The starting design was a 79-residue minibinder against a HIT family protein from Nocardia.

Target sequence: MVLADELVVVTHRPAQGDWVRPGYLFVEPRRHAATLDRLDDTETIAFARTVRSSISALRQVLEPAHVFTFVAGLSIAGVHLHQHVLTRPVGTARDVAWHNADSPDAPQIHASELDGLCTELAAAMSD

Starting binder: SRERLPKKYFSSEEAMFEFANELFLKYLDQGYYNISIFILLESLDDGDDDYDRYLLSISGIDKNGNEVDLYRITALVRR

The two are predicted to dock like this:
């Protein structure tokens, strides 16, 4: 968990085993909605501001070369709207696709460090 | 005023993501930096029940430090 309020939740992609590639966030409205057009104005504004804050926090904390955002996986029944916000580290090889977060050469941190990273990201989002 | 965006059809989300990768590499080669790819599902209904409607938007910073909108379309992705 990075941040949650009454309208929006921000989480970091979970560790797989002992390691995690830092800098891959999900932004979700709290209320179940499949698509952006199902949110009311207040929810839409909170969602968009939180995505923007997530991008800014990732740039501040991880200093990536690029930050990308996307929504995917809507062919899955019962999917809930979630915005992927992911970083491309400086030095990532050209042949790693922009959406590939699982390159074997990507930097990793130990899973025990993830809570600390989420705390740093939440603090960076507080402005 | 709002303008209609060009439309492009894709056989899958993966095909749309591969197209975005081609553009990313092209803009890198042109010297843009801090490139952002923004893909957002807008609607499940664009008059054809077989397609999902996305915004695909790419921006970057040019050699003068200015943010530039590099590419923006409505992507129609087959379910």

The structures and effects described here are computed predictions, plausible but never checked by measurement.

The binder sat on the target through its first helix and second strand. The strand paired backbone to backbone with the target around Thr69 and Val71, then ran on toward the target's Thr35 and Leu36. Along the helix, binder residues Phe17, Ala20 and Asn21 gathered around the target's Trp98, while binder Phe24 lay against the target's His66, Phe68 and Arg88. Farther along, binder Asp29 formed a salt bridge with the target's Arg94.

## Candidate 1: E13V

With E13V in place, the binder plausibly bound about as well as before. Its Glu13, in the first helix, had rested on the target's Ala72 and hydrogen-bonded to the backbone of Gly73. Valine kept no lasting contact, which suggested that those interactions were worth little. The starting design remained the running best.

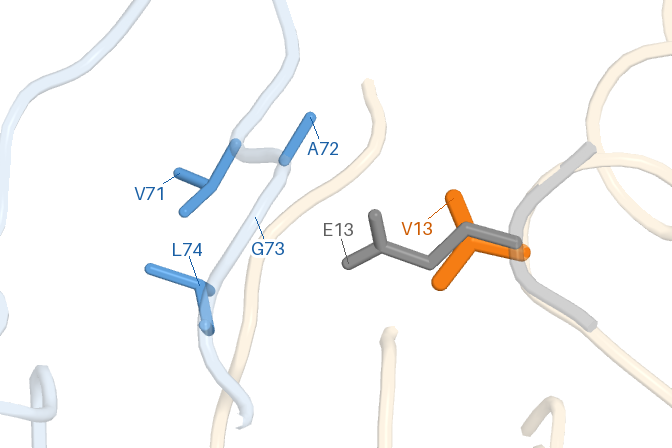
E13V beside target Val71, Ala72, Gly73 and Leu74, with the old side chain gray, the new one orange and the target's residues blue. The close-ups each come from a single predicted structure, whose polar contacts are dashed; only those that persist from model to model count as bonds in the text.

## Candidate 2: A20T, L28I and L41Y

Together, A20T, L28I and L41Y were predicted to destabilize the complex. On the helix, Thr20 added a hydrogen bond to the target's Trp98 and Ile28 leaned more fully on its His66. On the strand, Tyr41 covered the target's Thr35 and Leu74 as leucine had. However, binder Phe17 lost its backbone hydrogen bond to Trp98. Threonine may have crowded that spot, but no mutation could be singled out, and none was kept.

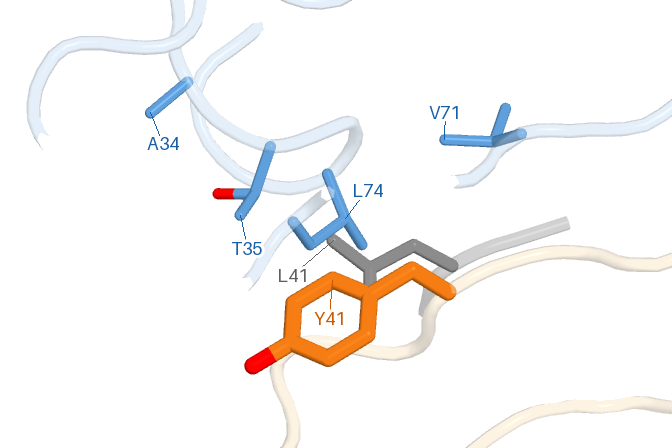
L41Y beside target Ala34, Thr35, Val71 and Leu74.

## Candidate 3: F17Y, L44I and I61T

Given F17Y, L44I and I61T, the binder was expected to bind better. Tyr17 gave up phenylalanine's packing on the target's Phe70 and Ala72, but stayed against Trp98 and His99 and gained a hydrogen bond to the backbone of Val71. Binder Ile44 still touched the target's Thr35, and position 61, on the third strand, stayed outside the interface. The tyrosine hydroxyl was a tempting explanation, though never tested alone. All three mutations entered the running best.

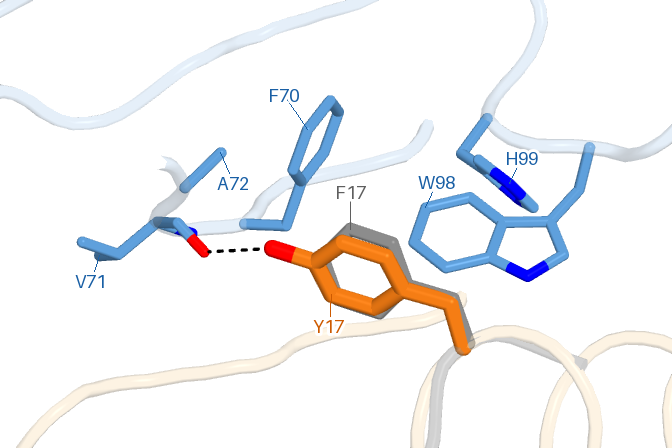
F17Y among target Phe70, Val71, Ala72, Trp98 and His99.

## Candidate 4: Y17D and D29N

With Y17D and D29N, predicted binding was far worse, and the binder could not be placed reliably. Aspartate removed the ring that had lain against the target's Trp98 and His99, while asparagine removed the charge that had paired with its Arg94. Either loss could have been responsible, and both mutations were discarded.

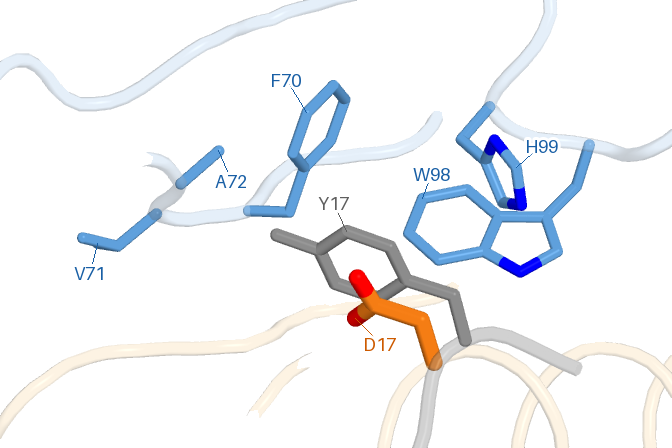
Y17D with target Phe70, Val71, Ala72, Trp98 and His99.

## Candidate 5: N21Q

N21Q stabilized the modelled complex. Like asparagine, binder Gln21 packed on the target's Ala97 and Trp98 and hydrogen-bonded to the Trp98 backbone. Elsewhere, binder Tyr54 came against the target's Val71. The extra methylene may have let the amide reach its partner more comfortably, although the local contacts showed no difference. This became the running best.

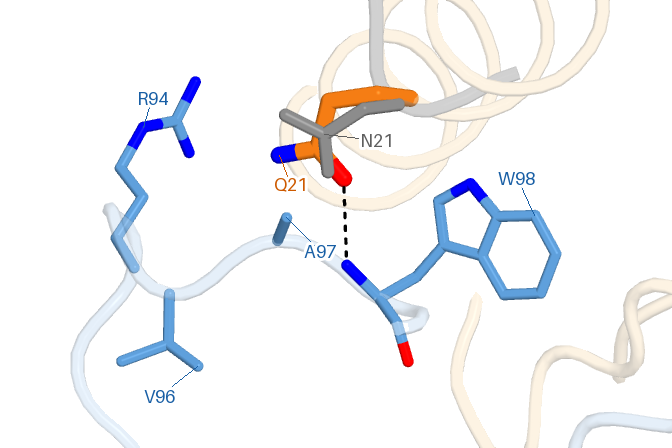
N21Q next to target Arg94, Val96, Ala97 and Trp98.

## Candidate 6: S43D

Given S43D, the binder was expected to bind far worse. Its Ser43, late in the second strand, had only grazed the target's Asp37, and the new aspartate pressed against it. Repulsion between the carboxylates was the likely trouble. Consistent with that, binder Glu42 lost its backbone pairing with Asp37, and binder Ile44 came off the target's Thr35. The serine stayed.

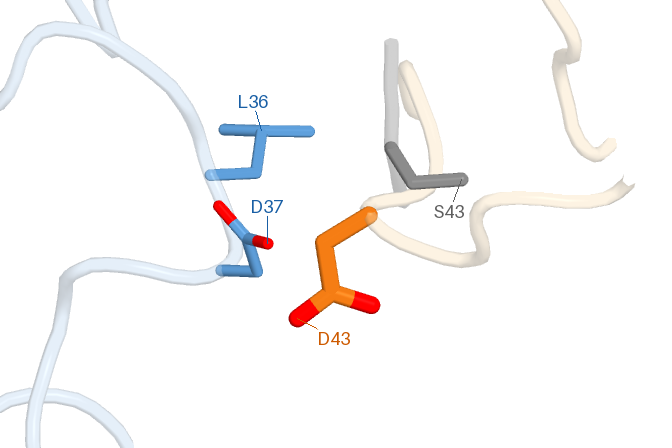
S43D alongside target Leu36 and Asp37.

## Candidate 7: F38L and L41R

With F38L and L41R in the strand, predicted binding fell sharply. Binder Phe38 had rested on the target's Thr69, which leucine scarcely reached. Arg41 preserved the packing on the target's Thr35 and Leu74 and added a hydrogen bond to the Leu74 backbone, but binder Glu42 again lost its pairing with the target's Asp37. Thinner packing or an awkwardly placed charge might have outweighed the added bond. Neither mutation was retained.

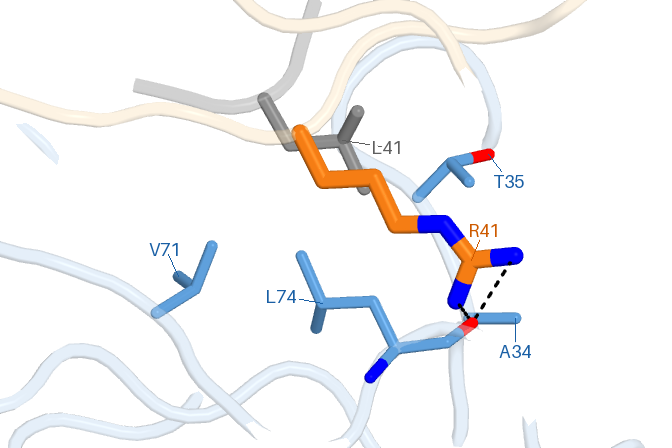
L41R against target Ala34, Thr35, Val71 and Leu74.

## Candidate 8: F24L

F24L severely destabilized the predicted complex, leaving no dependable pose. Binder Phe24 had lain against the target's His66, Phe68 and Arg88, all of which offer flat groups that suit an aromatic ring. Leucine is also hydrophobic, so the loss pointed to a need for the ring's size or shape. Phenylalanine was kept.

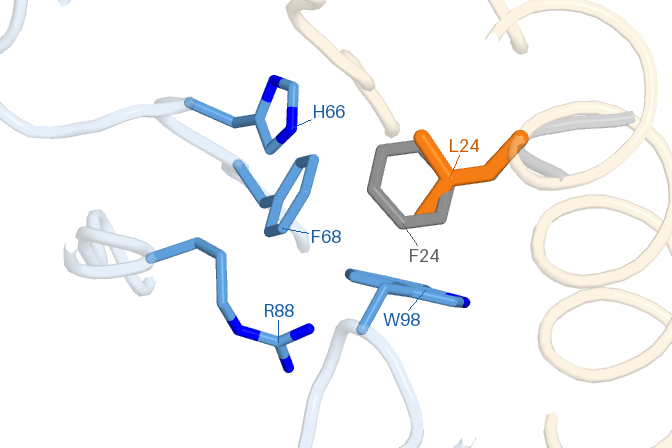
F24L facing target His66, Phe68, Arg88 and Trp98.

## Candidate 9: E13F and I35T

Given E13F and I35T, the binder was expected to bind far worse, and its placement became uncertain. Phenylalanine introduced bulk where glutamate had met the target's Ala72 and Gly73. In the loop before the binder's second strand, threonine shortened the isoleucine that had packed on the target's His66. Crowding and lost packing were both possible causes, and the running best stood.

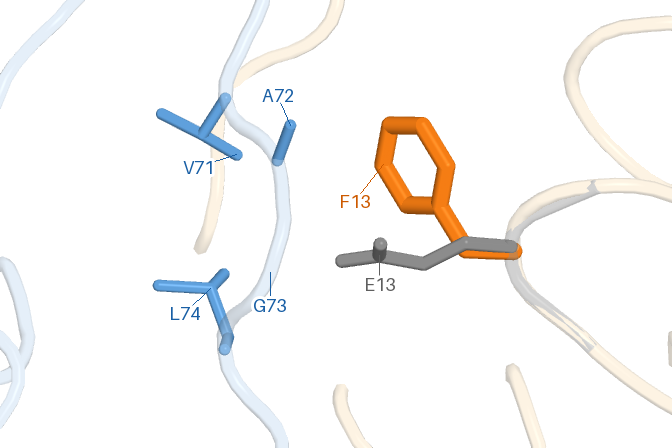
E13F laid onto the earlier design's pose, near target Val71, Ala72, Gly73 and Leu74.

## Candidate 10: Q21I

With Q21I, predicted binding was much weaker, and no convincing arrangement emerged. Isoleucine has no amide to hydrogen-bond with the target's Trp98 backbone, and it branches close to the helix. Since both asparagine and glutamine had made that bond, the position seemed to need a polar tip as well as packing. Glutamine stayed.

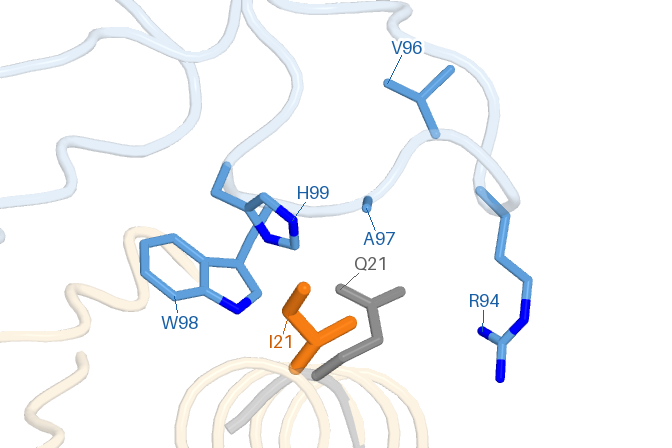
Q21I superimposed on the earlier design's pose, with target Arg94, Val96, Ala97, Trp98 and His99.

## Candidate 11: E13Y and I39L

E13Y with I39L strongly destabilized the modelled complex. Binder Tyr13 lost glutamate's contacts and merely brushed the target's Leu74. Binder Leu39 kept the strand paired and still met the target's Phe70, but no longer reached Trp98. An aromatic residue at position 13 had now featured in two large predicted losses, though never alone, so its role remained uncertain. Both mutations were dropped.

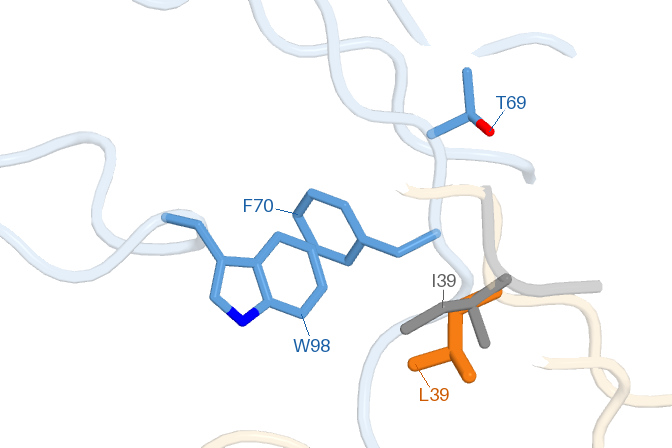
I39L with target Thr69, Phe70 and Trp98.

## Candidate 12: L40F

Given L40F, the binder was expected to bind better. Its Leu40 had made only glancing contact with the target's Leu36 and Gln83. Phenylalanine packed against both and extended to Val51 and Thr69, apparently filling a largely nonpolar space that leucine had left open. Nearby, binder Ser36 gained hydrogen bonds to the target's Arg59 and Val67 backbone. The mutation joined the running best.

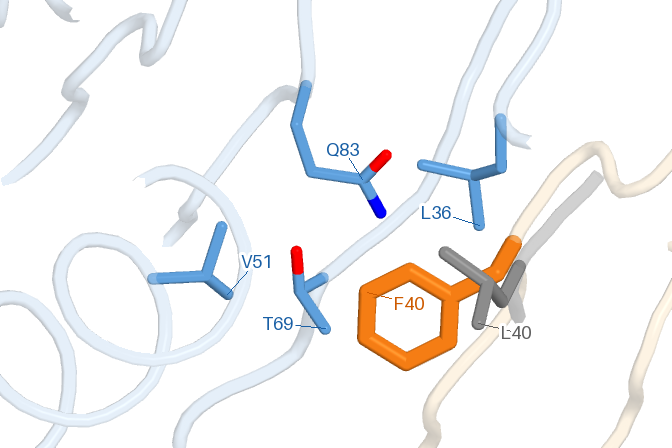
L40F among target Leu36, Val51, Thr69 and Gln83.

## Candidate 13: N34P

With N34P, the binder plausibly bound about the same. Its loop residue Asn34 had skimmed the target's Arg59, Ala65 and His66, and proline skimmed just the latter two. Binder Tyr33 gained packing on Ala65 and His66 while binder Ile35 lost its packing on His66, so these and other shifts may have cancelled. Proline was not carried forward.

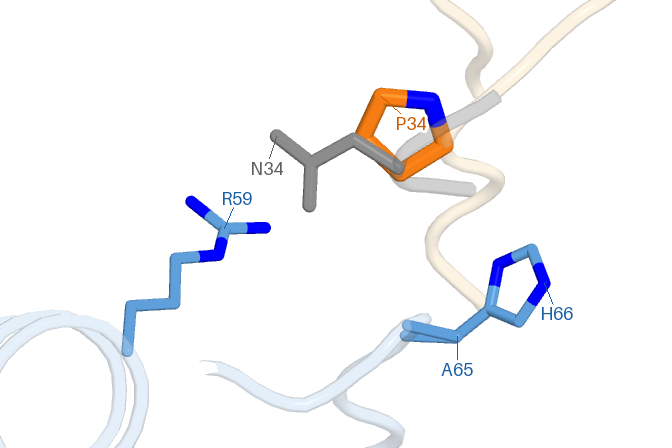
N34P near target Arg59, Ala65 and His66.

## Candidate 14: I39Q

I39Q left the predicted stability essentially unchanged. Binder Gln39 kept the backbone bonds to the target's Thr69 and Gln83 and the packing on Phe70. It lost contact with Trp98 but hydrogen-bonded to the Val71 backbone, perhaps an even exchange. Contact with Trp98 therefore seemed replaceable at this position. The running best kept isoleucine.

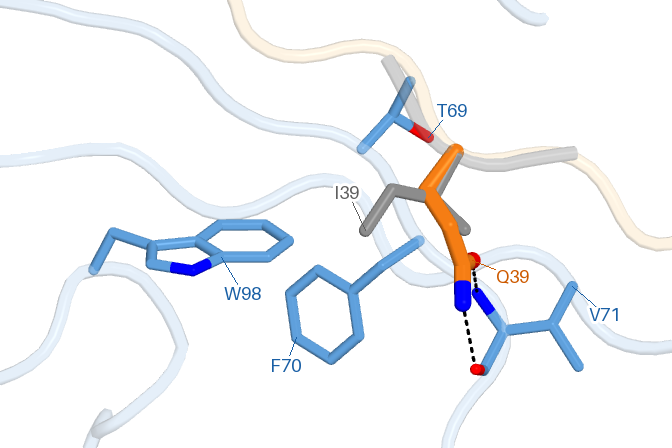
I39Q beside target Thr69, Phe70, Val71 and Trp98.

## Candidate 15: E13T and F38M

Given E13T and F38M, the binder was expected to bind better. Binder Thr13 gave up the hydrogen bond to the target's Gly73 and held no steady contact. Binder Met38 kept phenylalanine's packing on the target's Thr69 but lost that on Ile55. The contacts did not explain the gain, and neither mutation was tested separately. Both went into the running best.

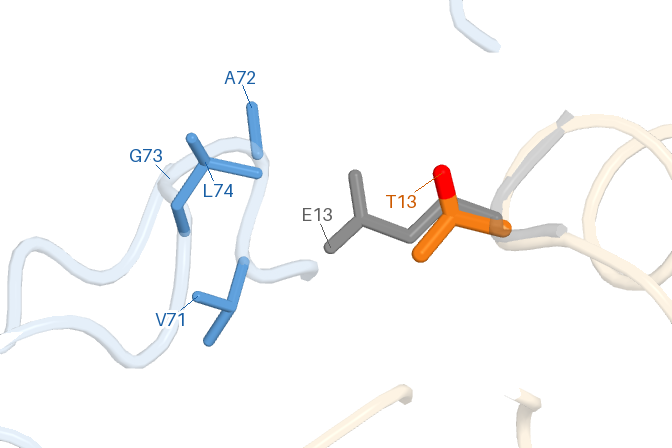
E13T near target Val71, Ala72, Gly73 and Leu74.

## Candidate 16: Q21I and F24W

With Q21I and F24W, predicted binding was far worse, with no trustworthy pose. Isoleucine again removed the amide that had bonded to the target's Trp98 backbone, while tryptophan enlarged the ring facing its His66, Phe68 and Arg88. Because Q21I had been so damaging alone, this said little about tryptophan. Neither mutation was adopted.

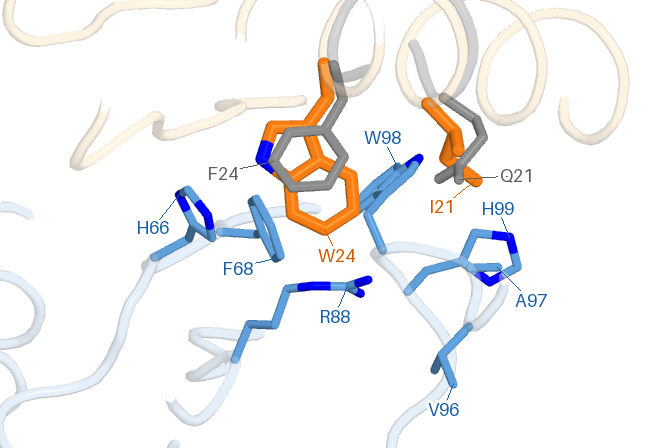
Q21I and F24W laid onto the earlier design's pose, with target His66, Phe68, Arg88, Ala97 and Trp98.

## Candidate 17: Y17V and I39T

Y17V with I39T greatly destabilized the modelled complex, and the binder had no clear seat. Valine removed the ring against the target's Trp98 and His99, along with the hydroxyl directed at Val71. Threonine shortened the side chain that had reached the target's Phe70 and Trp98. Together they probably stripped too much packing from around Trp98, and the running best was unchanged.

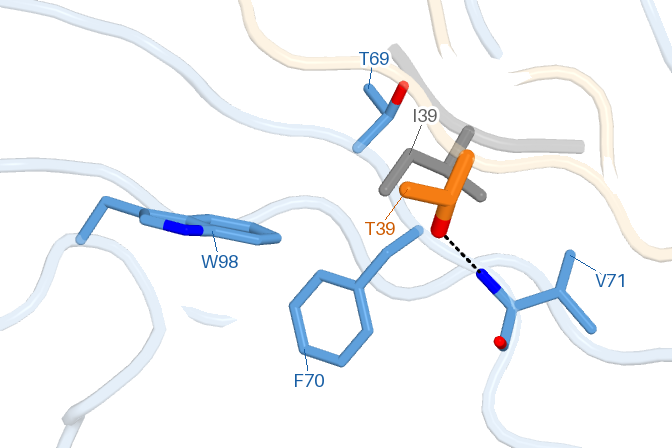
I39T with target Thr69, Phe70, Val71 and Trp98.

## The overall best design

Candidate 15 was the best overall, predicted to bind far better than the starting design. It carried E13T, F17Y, N21Q, F38M, L40F, L44I and I61T.

Final binder: SRERLPKKYFSSTEAMYEFAQELFLKYLDQGYYNISIMIFLESIDDGDDDYDRYLLSISGTDKNGNEVDLYRITALVRR

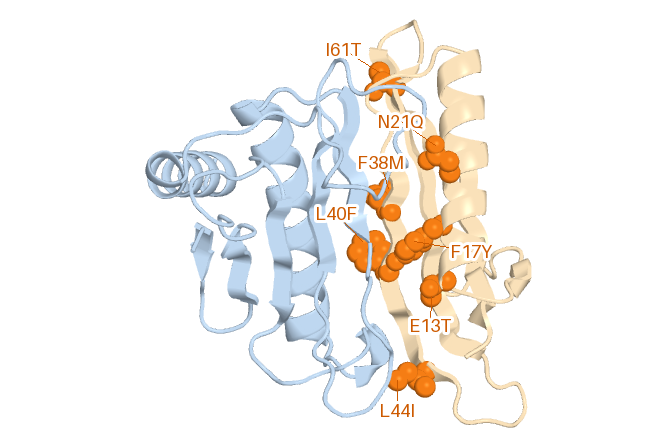
The whole final complex, with the target pale blue, the binder pale orange and the side chains that differ from the start as orange spheres.

## What the target wanted

On the binder's helix, the predictions favored an amide at position 21, preferably glutamine, to bond with the target's Trp98 backbone, and phenylalanine at 24 against its His66, Phe68 and Arg88. They also supported an aromatic residue at 17 beside Trp98, although that evidence came from combined mutations. The salt bridge from binder Asp29 to the target's Arg94 persisted, but was never tested alone.

On the binder's strand, they favored backbone pairing with the target's Thr69 and Asp37, and phenylalanine at 40 to fill the space by its Leu36 and Val51. Binder position 38 accommodated methionine or phenylalanine, and 39 accepted isoleucine or glutamine. At the margins, 13 tolerated small side chains and 34 tolerated proline.

The clearest things to avoid in the binder were isoleucine at 21, leucine at 24 and a negative charge at 43, facing the target's Asp37. Aromatic residues at 13, small ones at 17 and replacements for Leu41 were also suspect, but appeared only alongside other changes.